Student: The target is the ribosomal processing cysteine protease Prp from Clostridium: MIEAVFNKKSDNLVSVIIKGHAESVEQGYDMVCSAVSAISQSILIGITEVLKLNIKYSLEDGFLSFSLDGIDENDILKCQVLMKTMLLGLKSIEISFSEYIVVKEVEEV

The starting binder is this nanobody: QLQLVESGGGLVQAGGSMRLSCAASRNVFILLMGWHRQAPGKQRELVAKIFLRQIDYADSVKGRFTISRDNTKNTVYLQMNSLKVEDTAVYYCAARPGIFGPPYWGQGTQVTVSS

The predicted pose of the binder on its target:
Amino acid sequence: MIEAVFNKKSDNLVSVIIKGHAESVEQGYDMVCSAVSAISQSILIGITEVLKLNIKYSLEDGFLSFSLDGIDENDILKCQVLMKTMLLGLKSIEISFSEYIVVKEVEEV
Amino acid sequence: QLQLVESGGGLVQAGGSMRLSCAASRNVFILLMGWHRQAPGKQRELVAKIFLRQIDYADSVKGRFTISRDNTKNTVYLQMNSLKVEDTAVYYCAARPGIFGPPYWGQGTQVTVSS
Repeated sequence: MIEAVFNKKSDNLVSVIIKGHAESVEQGYDMVCSAVSAISQSILIGITEVLKLNIKYSLEDGFLSFSLDGIDENDILKCQVLMKTMLLGLKSIEISFSEYIVVKEVEEV
Repeated sequence: QLQLVESGGGLVQAGGSMRLSCAASRNVFILLMGWHRQAPGKQRELVAKIFLRQIDYADSVKGRFTISRDNTKNTVYLQMNSLKVEDTAVYYCAARPGIFGPPYWGQGTQVTVSS
């Protein structure tokens, strides 16, 4: 199962941790894994390479995290279209594949 | 289809240097790229990885090995300095287009460090 946890602060999405493996099939190709990879990596690239923001992130096998900690409030606001798109995109996957992915939102304060 | 071809391996004396190359058929800047190695009788282990501007190394090679890439040539490099006999292994290039999916592997290149 993949778990995606978004942290919220004052109506802003400020960080995400995605971890696990769907393990929905034995053939090594997994539609849920592919979809989660495509959405999450595209949003991270949007923040780092399109918006040119220098944020902290980590990628490993079955793990992706990033945080908007350390950038100013105006730049955090620029990311909200991307962050909310990611949240809603992953929730759309969760609706169809609830056995393989769960999406959570947690208030930071 | 992504293809990876390693080159640059061979025989080198302990304390020497060697540079490995991994030619990719596609752009590598947006992929998680890595070098792994497998010594006889051991499991394959991560040596170095690069994604966008972030680089990580295994503790055993920090300060001696440097991963880099040339996006104009779709090539990833592993510069290996101060080589030890313990560095003897088959070195594999890996690319991971999806972080939650499986990696693509090259065929490997042998590195042999003689004392």

Tutor: All the structures and effects discussed here are a model's predictions, plausible but not verified by measurement.

Student: Numbering each chain sequentially, what does Gln54→Leu + Ile99→Arg do to the nanobody?

Tutor: Gln54, in CDR2, lies against target Tyr57 and hydrogen-bonds to its backbone. Ile99, in CDR3, sits among target Gln41, Leu59, Glu60 and Leu64, while its backbone bonds to Ser37, Gln41 and Gly62. The mutant is predicted to be severely damaging, and no reliable binding pose emerges. Charged arginine may suit that partly hydrophobic site poorly, but either substitution could be responsible.

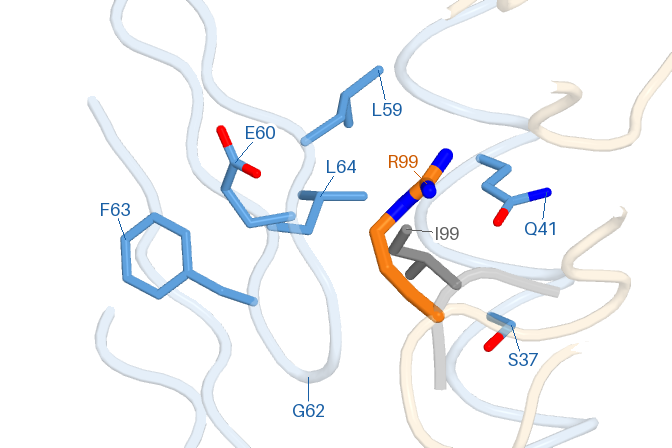
Ile99→Arg near target Gln41, Leu59 and Leu64, with the old side chain gray, the new one orange and target residues blue. These views use one predicted model apiece and draw its polar contacts as dashes; the text goes by what most predictions agree on, which may be fewer bonds.

Student: What about Phe29→Asn + Ile99→Tyr?

Tutor: Phe29, in CDR1, rests on target Glu49, and Ile99 occupies the site beside target Leu59 and Leu64. The calculation strongly disfavors the pair and cannot place the nanobody with confidence. Tyrosine may be too bulky there, though losing the Phe29 ring could also contribute.

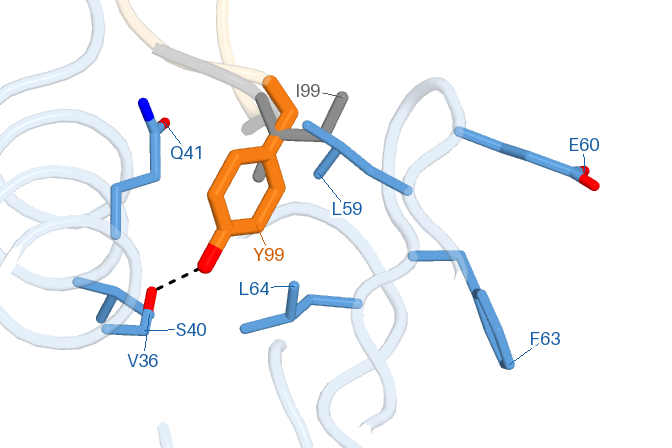
Ile99→Tyr beside target Gln41, Leu59 and Leu64.

Student: How does Pro97→Tyr + Phe100→Thr fare?

Tutor: Both are in CDR3. The Pro97 backbone bonds to target Gln41, and Phe100 fills a pocket whose lining includes target Ile18, Cys33, Val36, Phe63 and Leu64. This is a predicted loss. Thr100 reaches only Cys33, Tyr97 just grazes the target helix, and binder Ile99 loses its hold on Gln41. An underfilled pocket is a likely cause, perhaps alongside a loop loosened by removing proline.

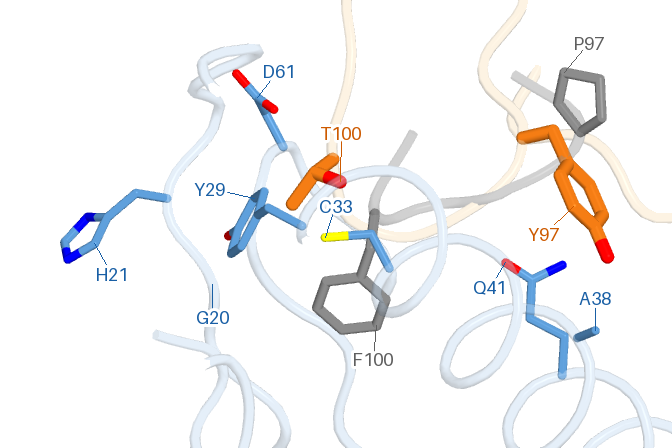
Pro97→Tyr + Phe100→Thr with target Cys33, Ala38 and Gln41.

Student: And Gln54→Tyr + Phe100→Ile?

Tutor: These replace the glutamine bonded to target Tyr57 and the ring in the pocket. The mutant is predicted to be highly deleterious, with no dependable pose. Hydrophobicity alone may not make up for phenylalanine's size and flat shape, but the change at 54 confounds that reading.

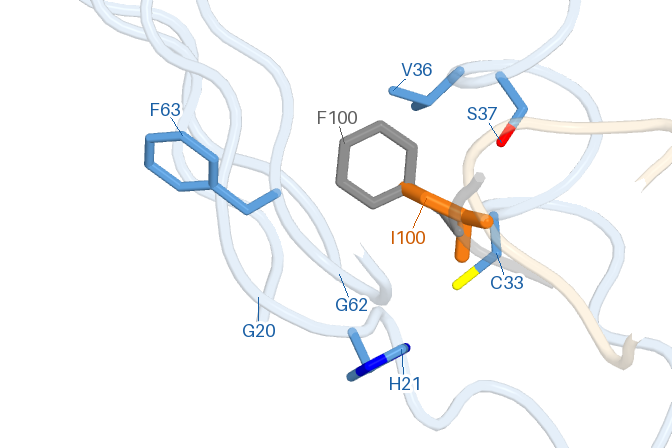
Phe100→Ile among target Cys33, Val36 and Phe63.

Student: What happens with Lys49→Asn + Gln54→Ile?

Tutor: These CDR2 side chains hydrogen-bond to the backbone of one target strand, Lys49 at Leu59 and Gln54 at Tyr57. The pair is disfavored, and its placement is uncertain. Asparagine is shorter than lysine and isoleucine has no polar side-chain group, so both links to the strand may be lost.

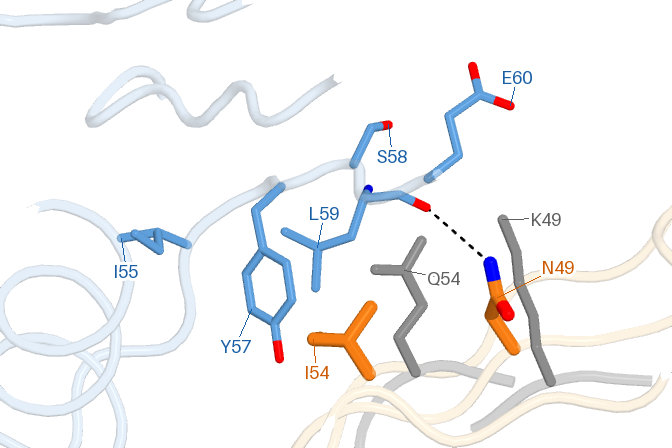
Lys49→Asn + Gln54→Ile along target Tyr57, Ser58 and Leu59.

Student: What does Arg53→Lys do?

Tutor: Arg53, in CDR2, forms a salt bridge with target Glu49. The substitution is predicted to be neutral, so the starting sequence remains the best design so far. Lys53 lacks the bridge but bonds through its backbone to target Tyr57, suggesting that this ion pair is dispensable.

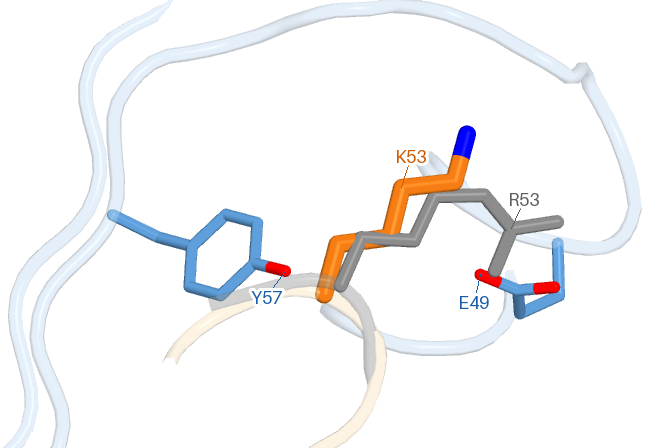
Arg53→Lys with target Glu49 and Tyr57.

Student: And Ile99→Val?

Tutor: Ile99 touches target Gln41, Leu59, Glu60 and Leu64. Valine is predicted to be beneficial, and this mutant becomes the best design so far. It keeps the backbone bonds to Gln41 and Gly62 and most of the packing, giving up the Glu60 contact and the Ser37 bond. A smaller branched side chain may settle more easily, although the contacts alone do not explain the gain.

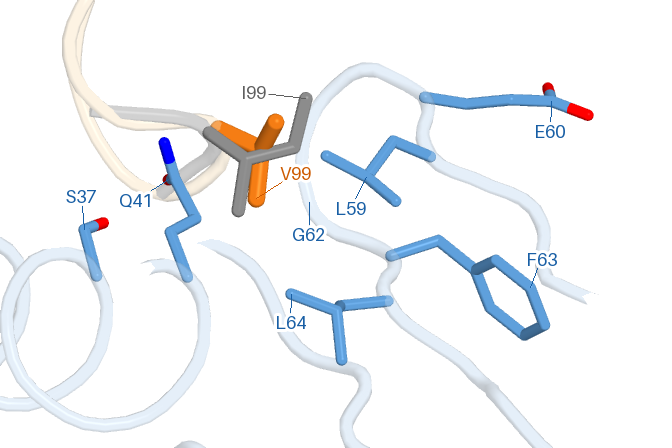
Ile99→Val among target Gln41, Leu59, Gly62 and Leu64.

Student: With Val99 in place, what about Phe29→Ile + Arg53→Glu?

Tutor: Both original residues contact target Glu49, and the Arg53 backbone now also bonds to target Tyr57. The mutant is predicted to be deleterious. Ile29 makes no lasting contact, Glu53 keeps only the backbone bond, and binder Lys49 loses a salt bridge to target Glu60. Repulsion between Glu53 and Glu49 is plausible, but cannot be separated from the loss of the ring.

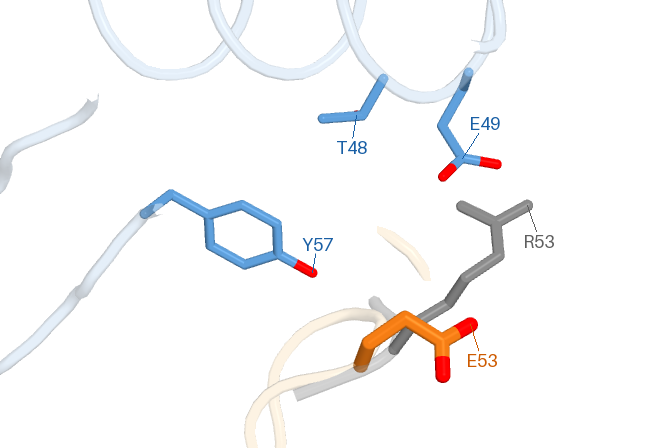
Arg53→Glu near target Thr48, Glu49 and Tyr57.

Student: How about Pro103→Ala?

Tutor: Pro103, in CDR3, has no persistent contact with the target. Alanine is predicted to be tolerated, without an advantage, and is not kept. It also stays clear of the target, which probably explains the indifference, though binder Leu32 picks up a contact with target Glu60.

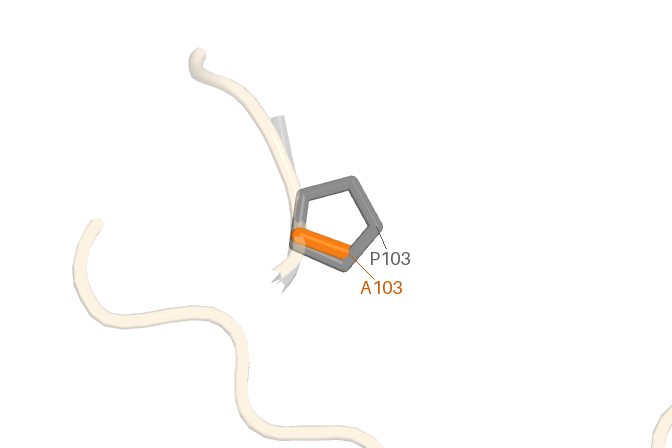
Pro103→Ala, with no target residue near enough to draw.

Student: What comes of Ile30→Thr + Leu31→Thr?

Tutor: In CDR1, Ile30 leans on target Ile45, while Leu31 has no stable partner on the target. This is a predicted gain, and both threonines join the best design so far. Thr30 still meets Ile45, Thr31 remains unengaged, and binder Leu52 loses its contact with target Glu49. That offers no clear explanation; small polar side chains may simply suit a partly exposed loop.

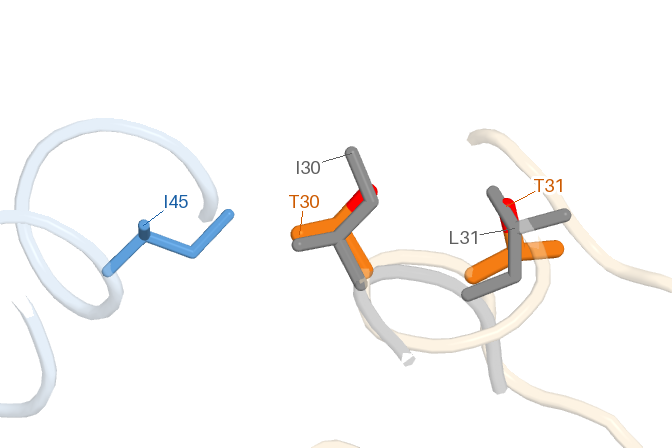
Ile30→Thr + Leu31→Thr beside target Ile45.

Student: What about Lys49→Tyr?

Tutor: Lys49 bonds to the backbone of target Leu59 and pairs with Glu60. Tyrosine is disfavored by the calculation. It only brushes target Ser58 and Leu59, and although binder Phe51 and Leu52 gain some packing, Phe100 loses touch with target Ile2. Lysine's flexible, positive tip probably serves the backbone and the acid together, as tyrosine cannot.

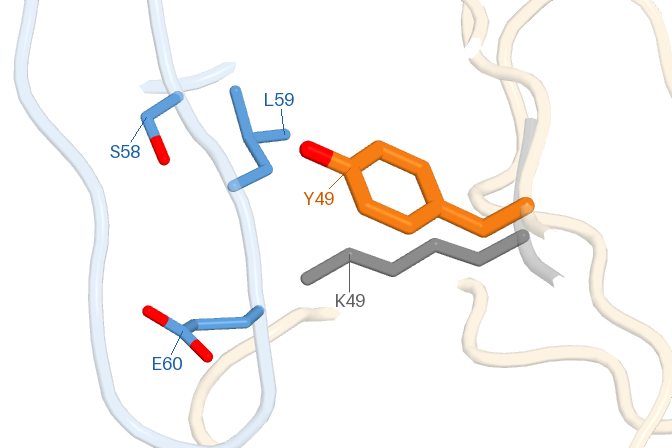
Lys49→Tyr with target Ser58, Leu59 and Glu60.

Student: And Gly98→Leu?

Tutor: Gly98, in CDR3, skims target Ser37 and Gln41. The change is predicted to be neutral, so glycine stays. Leu98 lies against target Ser34 and Ser37, and binder Leu32 reaches target Leu59. There is apparently room, but covering polar serines with a hydrophobic group may earn little.

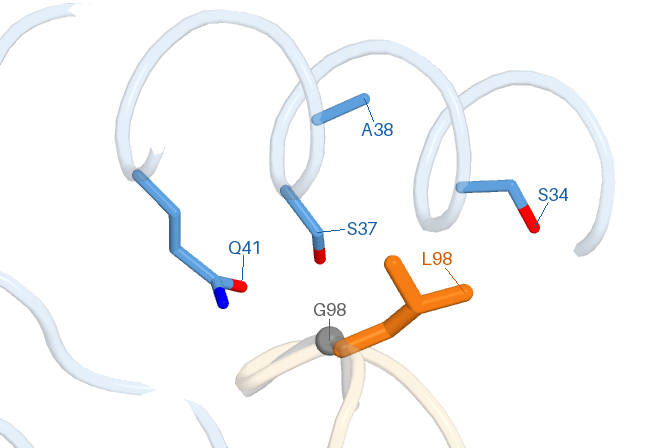
Gly98→Leu near target Ser34, Ser37 and Gln41.

Student: How does Phe51→Ile + Phe100→Thr turn out?

Tutor: Phe51, in CDR2, covers target Tyr57 and Leu59, while Phe100 fills the pocket around target Val36 and Phe63. The predicted loss is large, and no trustworthy pose remains. Removing both rings probably strips away much of the hydrophobic packing, though their separate shares are unknown.

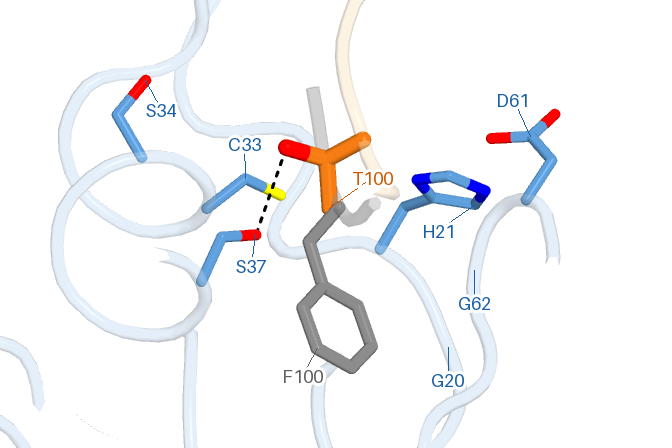
Phe100→Thr with target Cys33, Ser37 and Gly62.

Student: What about Gly98→Leu + Val99→Ile?

Tutor: Gly98 sits lightly on the target helix, and Val99 contacts target Gln41, Leu59 and Gly62. The pair is predicted to be tolerated but no better, so neither is kept. Leu98 again meets target Ser34 and Ser37, and Ile99 recovers its original contacts. Since leucine alone is neutral, valine's earlier edge over isoleucine seems to depend on the surrounding sequence.

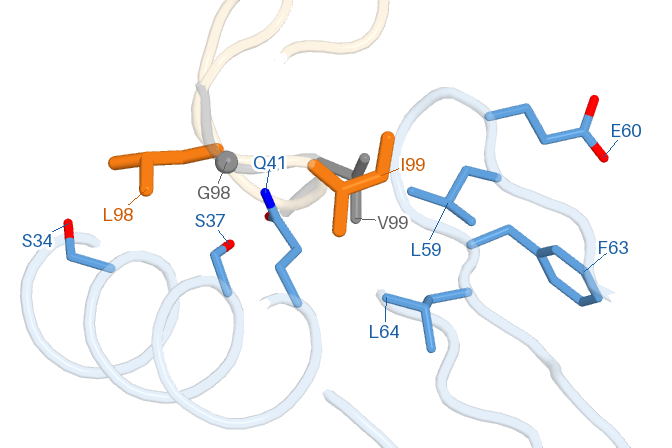
Gly98→Leu + Val99→Ile among target Ser34, Ser37, Gln41 and Leu59.

Student: And Ile55→Pro + Pro103→Ala?

Tutor: Neither binder Ile55, in CDR2, nor Pro103 holds a steady contact with the target. The calculation favors this mutant, making it the best design so far. The new residues also stay off the target, but binder Phe51 gains packing on target Leu44 and Ile45, and binder Leu32 on target Leu59. Because Pro103→Ala is neutral in an earlier background, Pro55 is the likelier contributor, perhaps by restraining CDR2, but it is not examined alone.

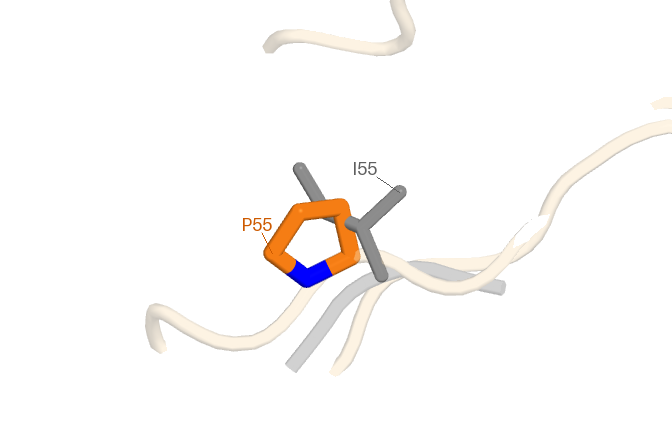
Ile55→Pro, with no target residue close enough to show.

Student: What does Leu32→Asn + Arg96→Tyr do?

Tutor: Leu32, in CDR1, rests on target Leu59 and Glu60, and Arg96, in CDR3, makes a salt bridge with target Asp61. The mutant is predicted to be very damaging. Asn32 still touches Leu59 and adds a hydrogen bond to its backbone, whereas Tyr96 finds no lasting partner. The missing salt bridge is a likely cause, though burying a polar asparagine could also be costly.

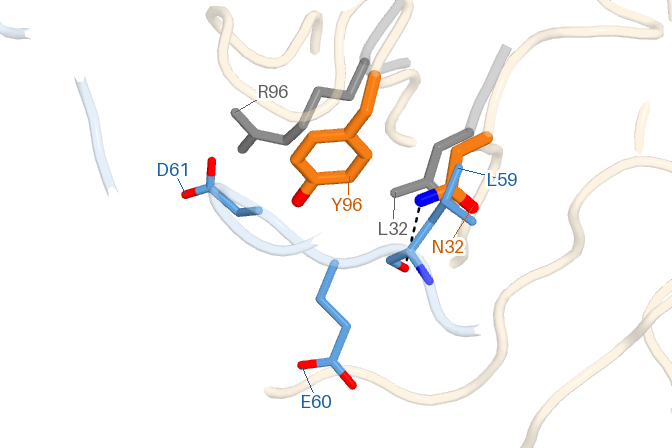
Leu32→Asn + Arg96→Tyr beside target Leu59, Glu60 and Asp61.

Student: Which design is best overall?

Tutor: The one carrying Ile30→Thr + Leu31→Thr + Ile55→Pro + Ile99→Val + Pro103→Ala. It is a large predicted gain over the start, and its interface is modelled with confidence. Its sequence is: QLQLVESGGGLVQAGGSMRLSCAASRNVFTTLMGWHRQAPGKQRELVAKIFLRQPDYADSVKGRFTISRDNTKNTVYLQMNSLKVEDTAVYYCAARPGVFGPAYWGQGTQVTVSS

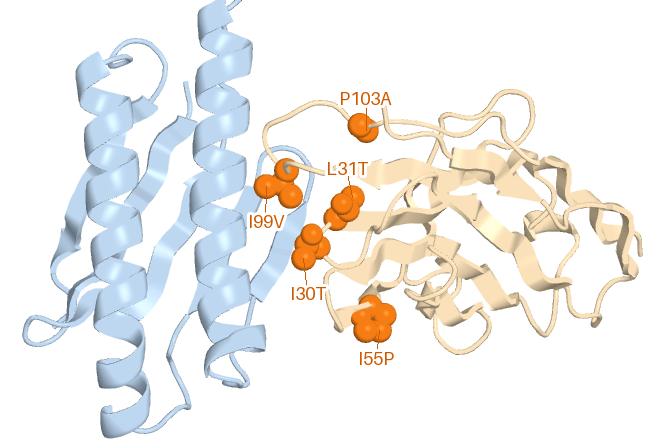
The whole final complex, with the target pale blue, the binder pale orange and side chains that differ from the start as orange spheres.

Student: So what does this target want from a binder?

Tutor: The predictions favor a CDR3 that puts Phe100 into the pocket lined by target Ile18, Val36, Phe63 and Leu64. Beside it, position 99 suits a compact, branched hydrophobic residue, valine or isoleucine, with its backbone bonded to target Gln41 and Gly62.

Along the target stretch from Tyr57 to Asp61, they favor hydrophobic cover from binder Leu32 and Phe51, hydrogen bonds to the target backbone from Lys49 and Gln54, and positive charges at 49 and 96 facing Glu60 and Asp61. Of these, only Lys49 is changed alone; the case for the others, as for Phe100, rests on paired substitutions. At the margins, threonines at 30 and 31 and proline at 55 come with predicted gains despite adding no contacts of their own.

The predictions argue against smaller residues at 100, bulky or charged ones at 99, replacing the basic residues at 49 and 96, and probably an acid at 53 near target Glu49. Extra contact alone, as with leucine at 98, brings no predicted benefit.